The target is a bacterial BolA family transcriptional regulator.

Target sequence: MTMQQVEVEAWVESALAGSSCTAEDLTGTSDHWRLRVSWNGFVGMSLLQQHRRVMDIMRPRMEGGGDGAVHAVEIHTKTEE

Starting nanobody, numbered sequentially along the chain: DVQLQASGGGSVQAGGSLRLSCVASQNLSTFGMMGWYRQVPGSQRERVALIAKGETIYAGSVEGRFTISRDNAKNSIYLQMNNLKPEDSAVYYCRALDGRDYWGQGTQVTVSS

Predicted starting complex, target first:
């Protein structure tokens, strides 16, 4: 079962208190998502650490290690004030 | 830890109504998503109704017949099911997210024609 856009956004935002996530369905199939995550908790993290943190949040829903609702993600992070 | 307890299932004739309840062991404001799923034996759980980011989302098969709602004072979410059909027969599970994924134990709904 795939995820709805707001479900993906809520999944990330629930794991990162105070964050904002916008998800875009890249293929129209609800399994390839661009995630734009704004979170002040990224302060002090390298870009790699930020992306790894978001990927770890998505892992339970990914193919290969999770329930397979998500096939691929493209991650964009920022600290946005 | 966090517990979700679902209730309100039962047997009803087609066209009837049921109201499901799910009580959470913590304030509902702590969840980014809450909702109801259902499962028929041998199938995957399917999404029925969600509350997320201030919006409600329904599966097309239940839209107009089912209504999800919440009562923060009682730490509860509800699913009002009207005009029930035999294909609505399933075990219904409540779900909530607070960075972790929680599921209730399920409540059986059986709709006879």

All structures and effects on binding described here come from computational prediction, not from measurement.

In the I57L variant, predicted recognition of the target is about equal to that of the parent, the starting nanobody. In CDR2, I57 rests against target V6, whereas leucine lies against target Q4. One nonpolar contact appears to substitute for another, and the parent is retained.

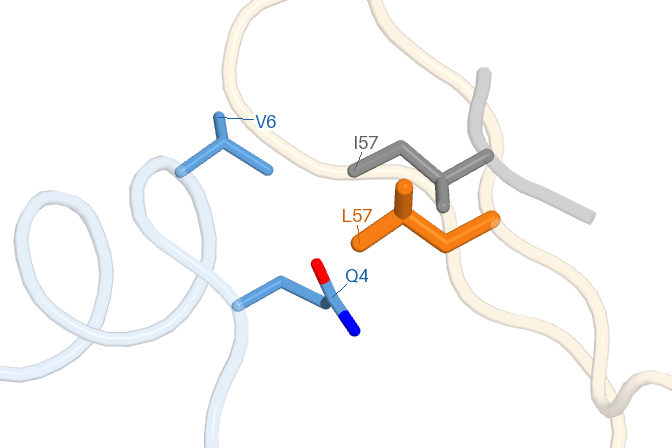
Close-up of I57L with target Q4 and V6, showing the old side chain in gray, the new one in orange and target residues in blue. The close-ups each come from a single predicted structure, whose polar contacts are dashed; the description keeps to bonds found in a majority of the models.

With the parent as the baseline, L50I leaves predicted affinity essentially unchanged. The CDR2 leucine sits against target E7, which isoleucine only grazes. Close contact with E7 therefore seems dispensable here when a similar hydrophobic side chain is present. L50 is kept.

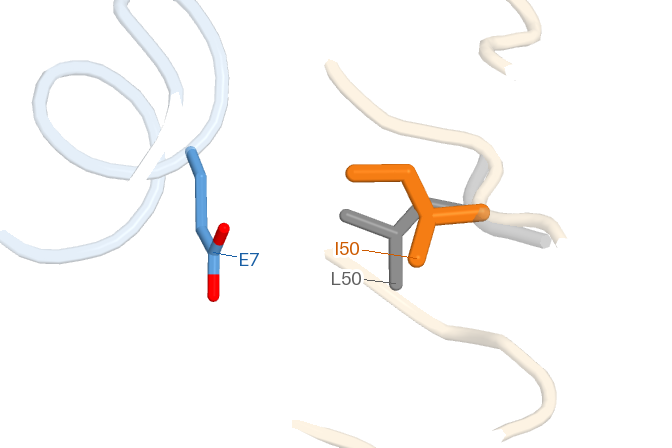
Close-up of L50I with target E7.

In the G99S variant, the modelled interaction with the target is preserved. G99 in CDR3 forms a backbone-to-backbone hydrogen bond with target S14, while serine makes only marginal contact there. Losing this bond has no evident cost, but the mutation offers no gain and is not adopted.

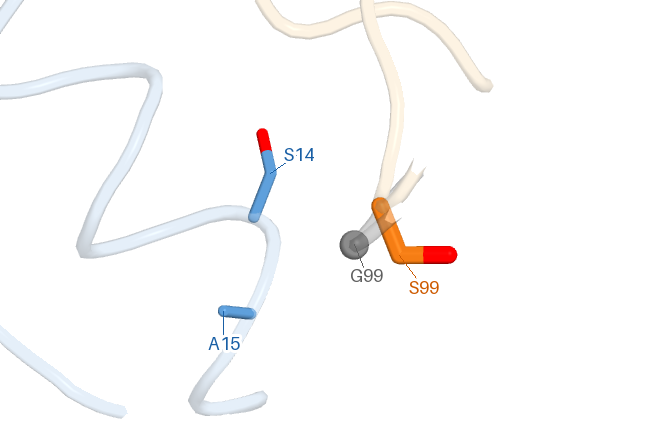
Close-up of G99S with target S14 and A15.

I57V appears binding-neutral in the prediction. Like leucine, valine contacts target Q4 in place of V6, and binder A52 now meets V6. Position 57 thus seems to accept aliphatic side chains of somewhat different size and shape. The parent is unchanged.

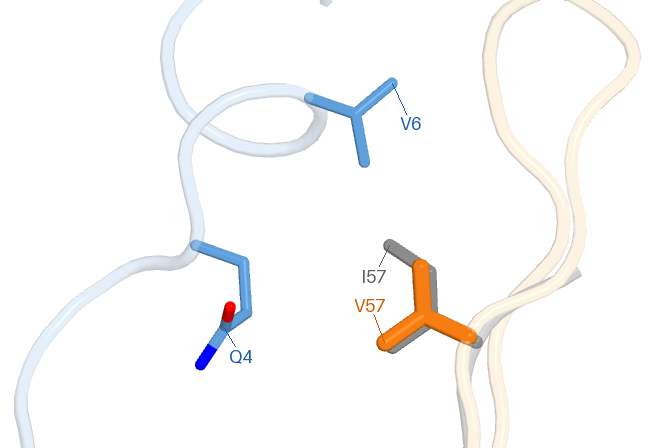
Close-up of I57V with target Q4 and V6.

The predicted effect of R95V on binding is detrimental. R95 in CDR3 forms a salt bridge with target E7, although it also lies near the like-charged target R61. The valine variant cannot be placed reliably on the target and is dropped. The salt bridge is probably worth more than any relief from repulsion.

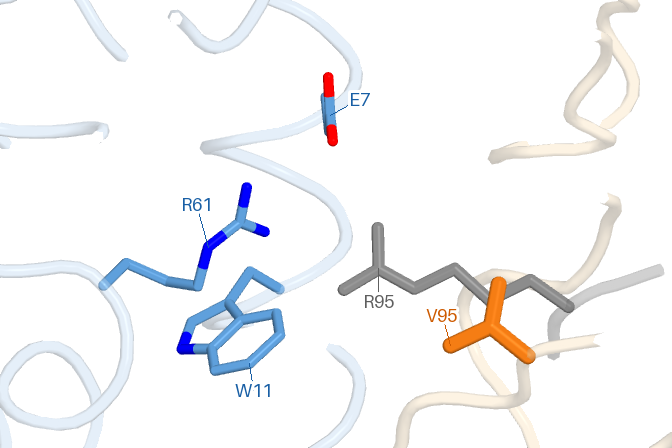
Close-up of R95V with target E7, W11 and R61.

The L50P variant is predicted to bind less strongly than the parent. Leucine contacts target E7, but no dependable complex emerges with proline. Proline has a short side chain and no backbone NH, so it may disturb the binder strand that presents this position. L50 stays.

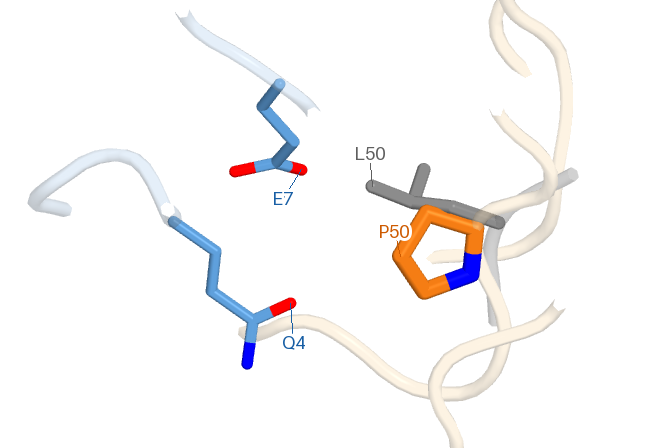
Close-up of L50P with target Q4 and E7.

In the K53N variant, predicted recognition is poorer than in the parent. K53 in CDR2 lies along target E9 and E13, forms salt bridges with both, and hydrogen-bonds to the backbone of target C21. Asparagine leaves the binding mode uncertain, plausibly because it lacks the charge and reach suited to this acidic stretch of helix. K53 is retained.

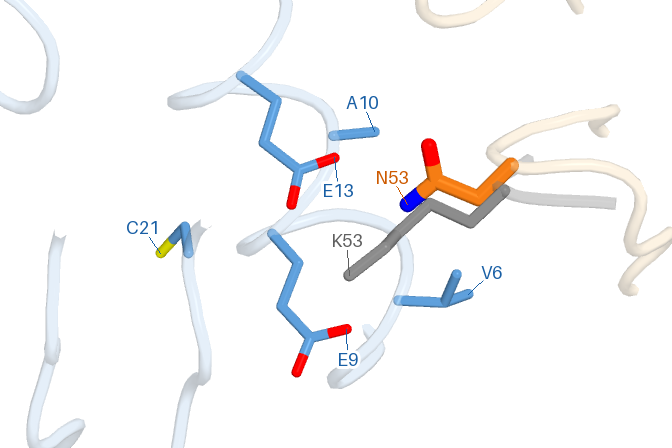
Close-up of K53N with target V6, E9, A10, E13 and C21.

Relative to the parent, L50S lowers predicted affinity. Small, polar serine replaces the leucine next to target E7, and the resulting complex is poorly defined. Taken with the isoleucine and proline results, this suggests that position 50 needs hydrophobic bulk on a regular backbone. The mutation is discarded.

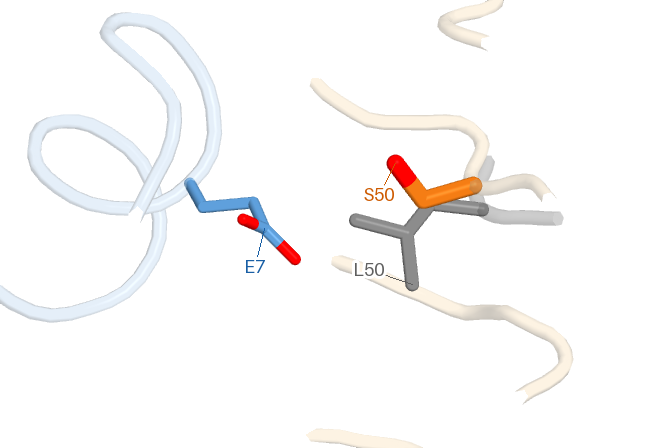
Close-up of L50S with target E7.

In the D101I variant, the modelled interaction is weakened. D101 in CDR3 sits against target W11. Isoleucine might seem a natural partner for an indole ring, yet it yields no reliable binding geometry. The contacts do not explain this, though aspartate may help shape the binder loop. D101 is kept.

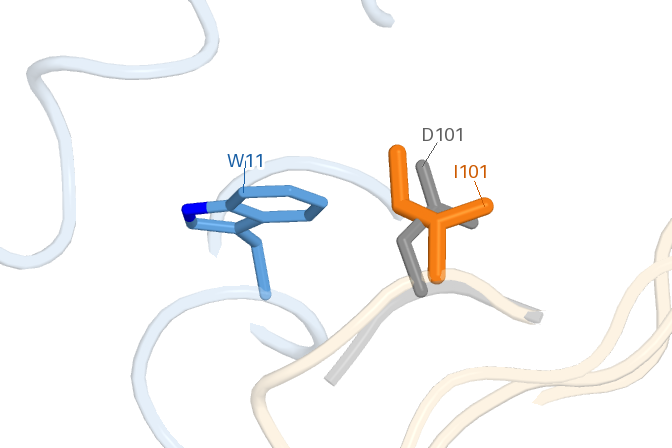
Close-up of D101I with target W11.

R95I appears to hurt predicted binding and is not carried forward. Isoleucine cannot reproduce the salt bridge from arginine to target E7, and the placement of the binder is again uncertain. An aliphatic side chain larger than valine does not seem to compensate for the missing charge.

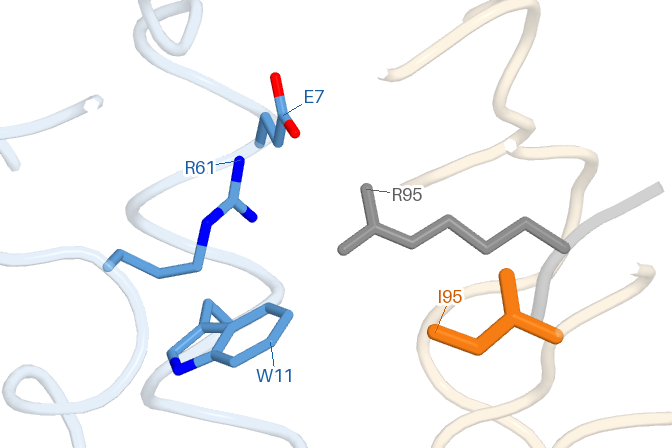
Close-up of R95I with target E7, W11 and R61.

The predicted effect of M33L is neutral. M33 in CDR1 contacts target E7. Leucine keeps that contact and extends to target A10, while binder A52 settles against target V6. The added contacts bring no clear benefit, so the parent stands.

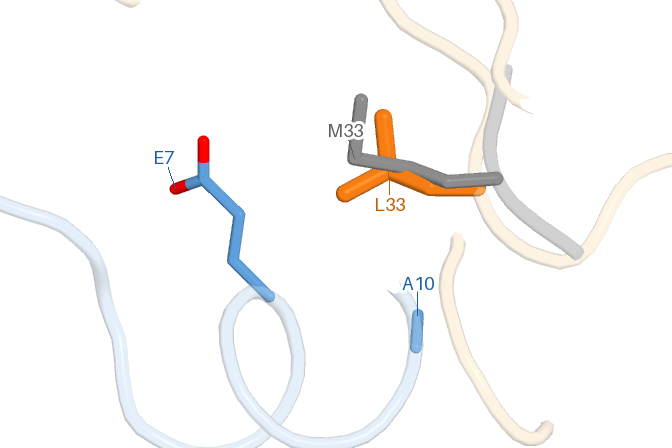
Close-up of M33L with target E7 and A10.

The E55Y variant is expected to bind less strongly than the parent. E55 in CDR2 only brushes target V6, and the tyrosine variant has no well-defined position on the target. So light a contact does not account for the loss, although the ring may be hard to accommodate. E55 remains.

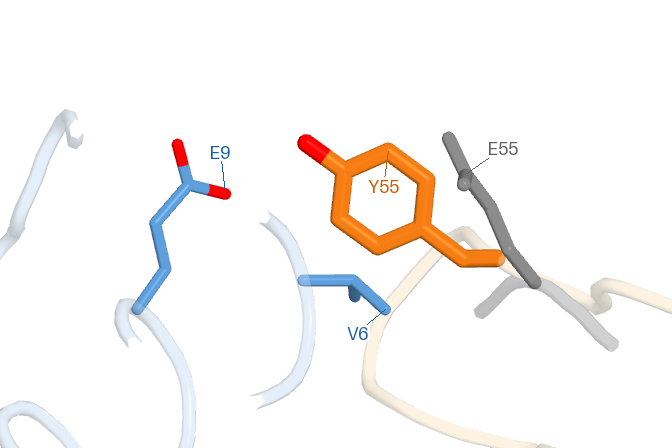
Close-up of E55Y with target V6 and E9.

In the G32Y variant, predicted recognition is greatly improved over the parent. G32 in CDR1 scarcely reaches target A10 and S14, whereas tyrosine lies against E13 and S14 on the target helix. Binder A52 gains contact with V6 and binder L97 with S14, while the backbone hydrogen bond from G99 to S14 is lost. The ring probably covers helix surface that glycine leaves open. G32Y becomes the parent.

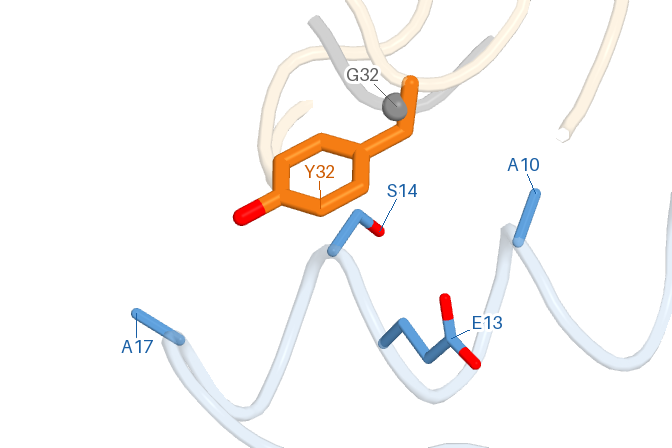
Close-up of G32Y with target A10, E13, S14 and A17.

Against this new baseline, Y32A sharply lowers predicted affinity. Alanine still touches target S14 but no longer reaches E13, and binder L97 also loses S14. A hydrogen bond from binder Y37 to target E7 and a contact between binder K53 and target V6 appear, but do not make up the difference. The benefit of tyrosine thus seems to come from its large side chain rather than from simply replacing glycine. Y32 is retained.

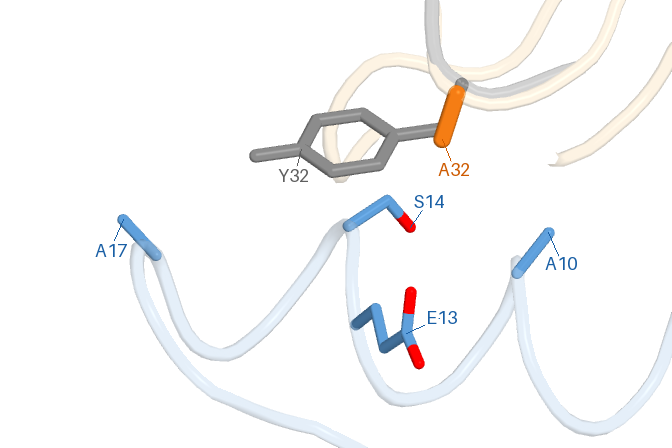
Close-up of Y32A with target A10, E13, S14 and A17.

In the L97I variant, the modelled interaction is greatly weakened. L97 in CDR3 fits against target W11 and S14, while its isomer gives no trustworthy complex. Because the two are similarly hydrophobic, shape is the likely cause: isoleucine branches closer to the backbone and may not fit the same space. L97 stays.

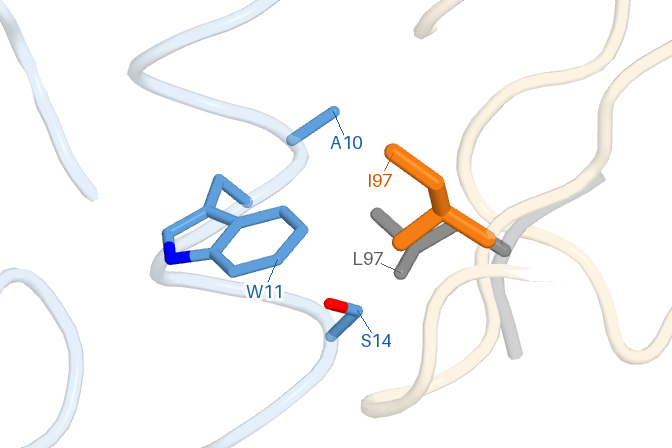
Close-up of L97I with target A10, W11 and S14.

D98F appears to help predicted binding. Both aspartate and phenylalanine at this CDR3 position make only glancing contact with target S14, but neighboring G99 gains a hydrogen bond from its backbone to S14. Direct contact does not explain the improvement, which may reflect a shifted loop or the removal of negative charge near an acidic surface. The parent is now G32Y+D98F.

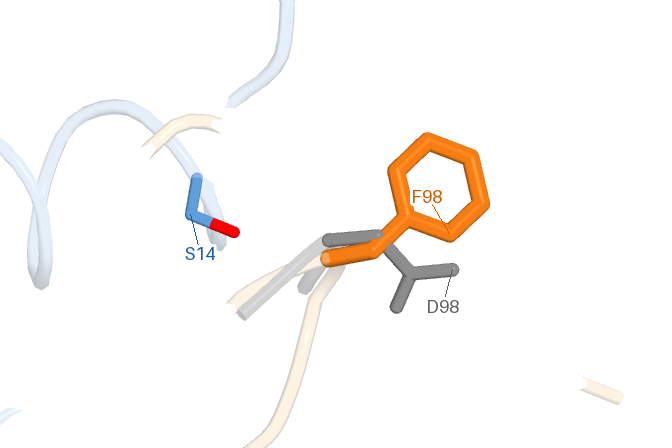
Close-up of D98F with target S14.

On this parent, the predicted effect of M33L is favorable. Methionine and leucine both rest against target E7, so the contacts offer no clear explanation. The same mutation is neutral in the starting nanobody, which suggests that its value depends on Y32, F98 or both. It is carried forward, making G32Y+M33L+D98F the parent.

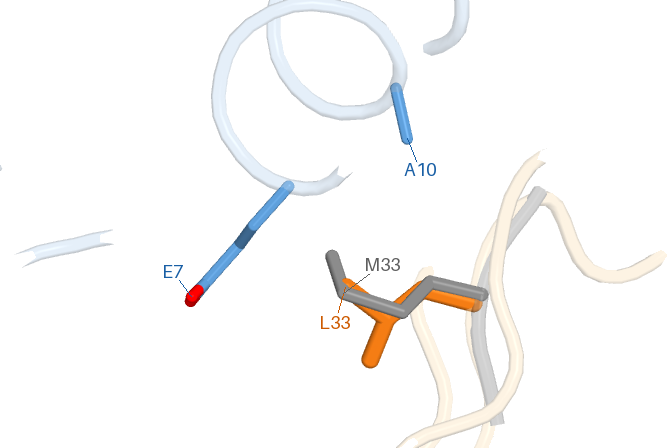
Close-up of M33L with target E7 and A10.

The Y32H variant is predicted to bind less strongly than the parent. Histidine keeps the contacts with target E13 and S14 and adds a hydrogen bond to S14. As with glycine and alanine, the smaller side chain probably covers the helix less well than tyrosine, and the extra polar bond does not compensate. Y32 is kept.

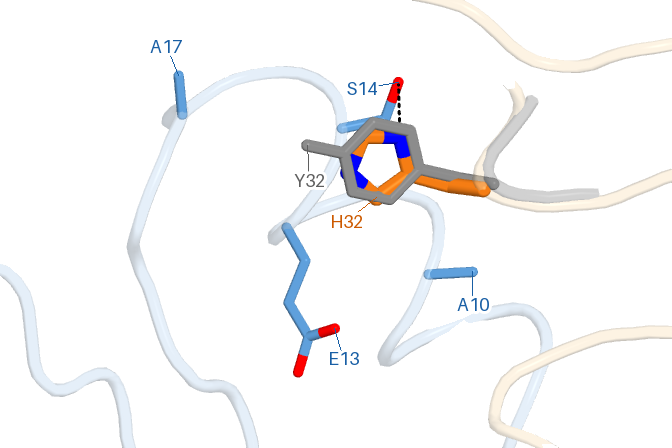
Close-up of Y32H with target A10, E13, S14 and A17.

In the R100L variant, predicted recognition is about equal to that of the parent. Neither arginine nor leucine at this CDR3 position makes a persistent contact with the target, which is consistent with the neutral result. Binder L33 picks up a contact with target A10 without evident benefit, and the mutation is not adopted.

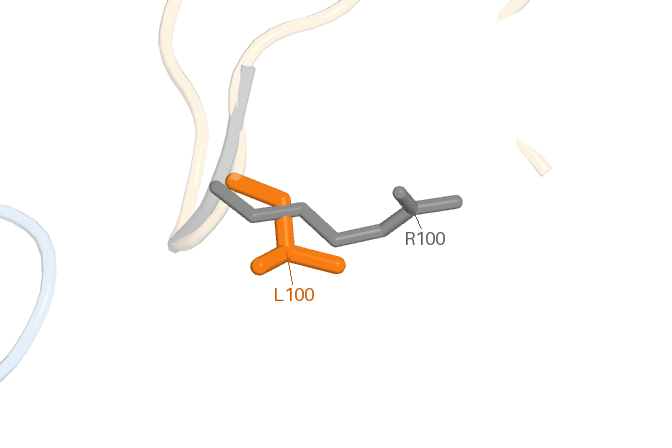
Close-up of R100L, with no target residue near enough to be drawn.

The best design overall is G32Y+M33L+D98F. It is predicted to bind far better than the starting nanobody, and its interface is modelled with confidence.

Final sequence: DVQLQASGGGSVQAGGSLRLSCVASQNLSTFYLMGWYRQVPGSQRERVALIAKGETIYAGSVEGRFTISRDNAKNSIYLQMNNLKPEDSAVYYCRALFGRDYWGQGTQVTVSS

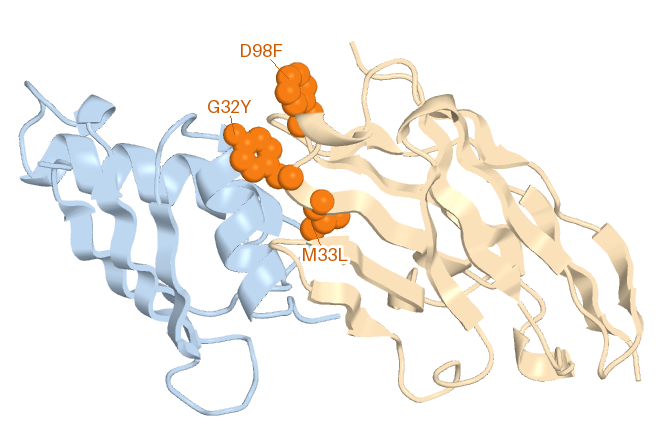
The whole final complex, with the target in pale blue, the binder in pale orange and the side chains that differ from the start as orange spheres.

For this target, the predictions favor a binder that combines positive charge with closely fitting nonpolar side chains along the helix spanning V6 to S14. Binder R95 pairs with target E7 and binder K53 with target E9 and E13, and the neutral replacements tried at both positions are unfavorable. In the framework, R47 also forms a salt bridge with E7, while Y37 and Q44 engage target M1, though these roles are not tested by mutation.

The largest predicted gain comes from a large aromatic side chain at binder position 32, where tyrosine covers target E13 and S14 and outperforms histidine, alanine and glycine. Leucine is favored at 97, against target A10, W11 and S14, as is aspartate at 101 beside W11. Phenylalanine at 98 helps, apparently indirectly, and leucine at 33 helps once Y32 and F98 are present. Position 50 accepts leucine or isoleucine, and positions 57, 99 and 100 tolerate the substitutions tried.

The predictions argue against removing the charge at 53 or 95, shrinking the side chain at 32, and placing proline or serine at 50, tyrosine at 55, or isoleucine at 97 or 101. Added hydrophobicity or an extra hydrogen bond does not by itself ensure better predicted binding on this surface.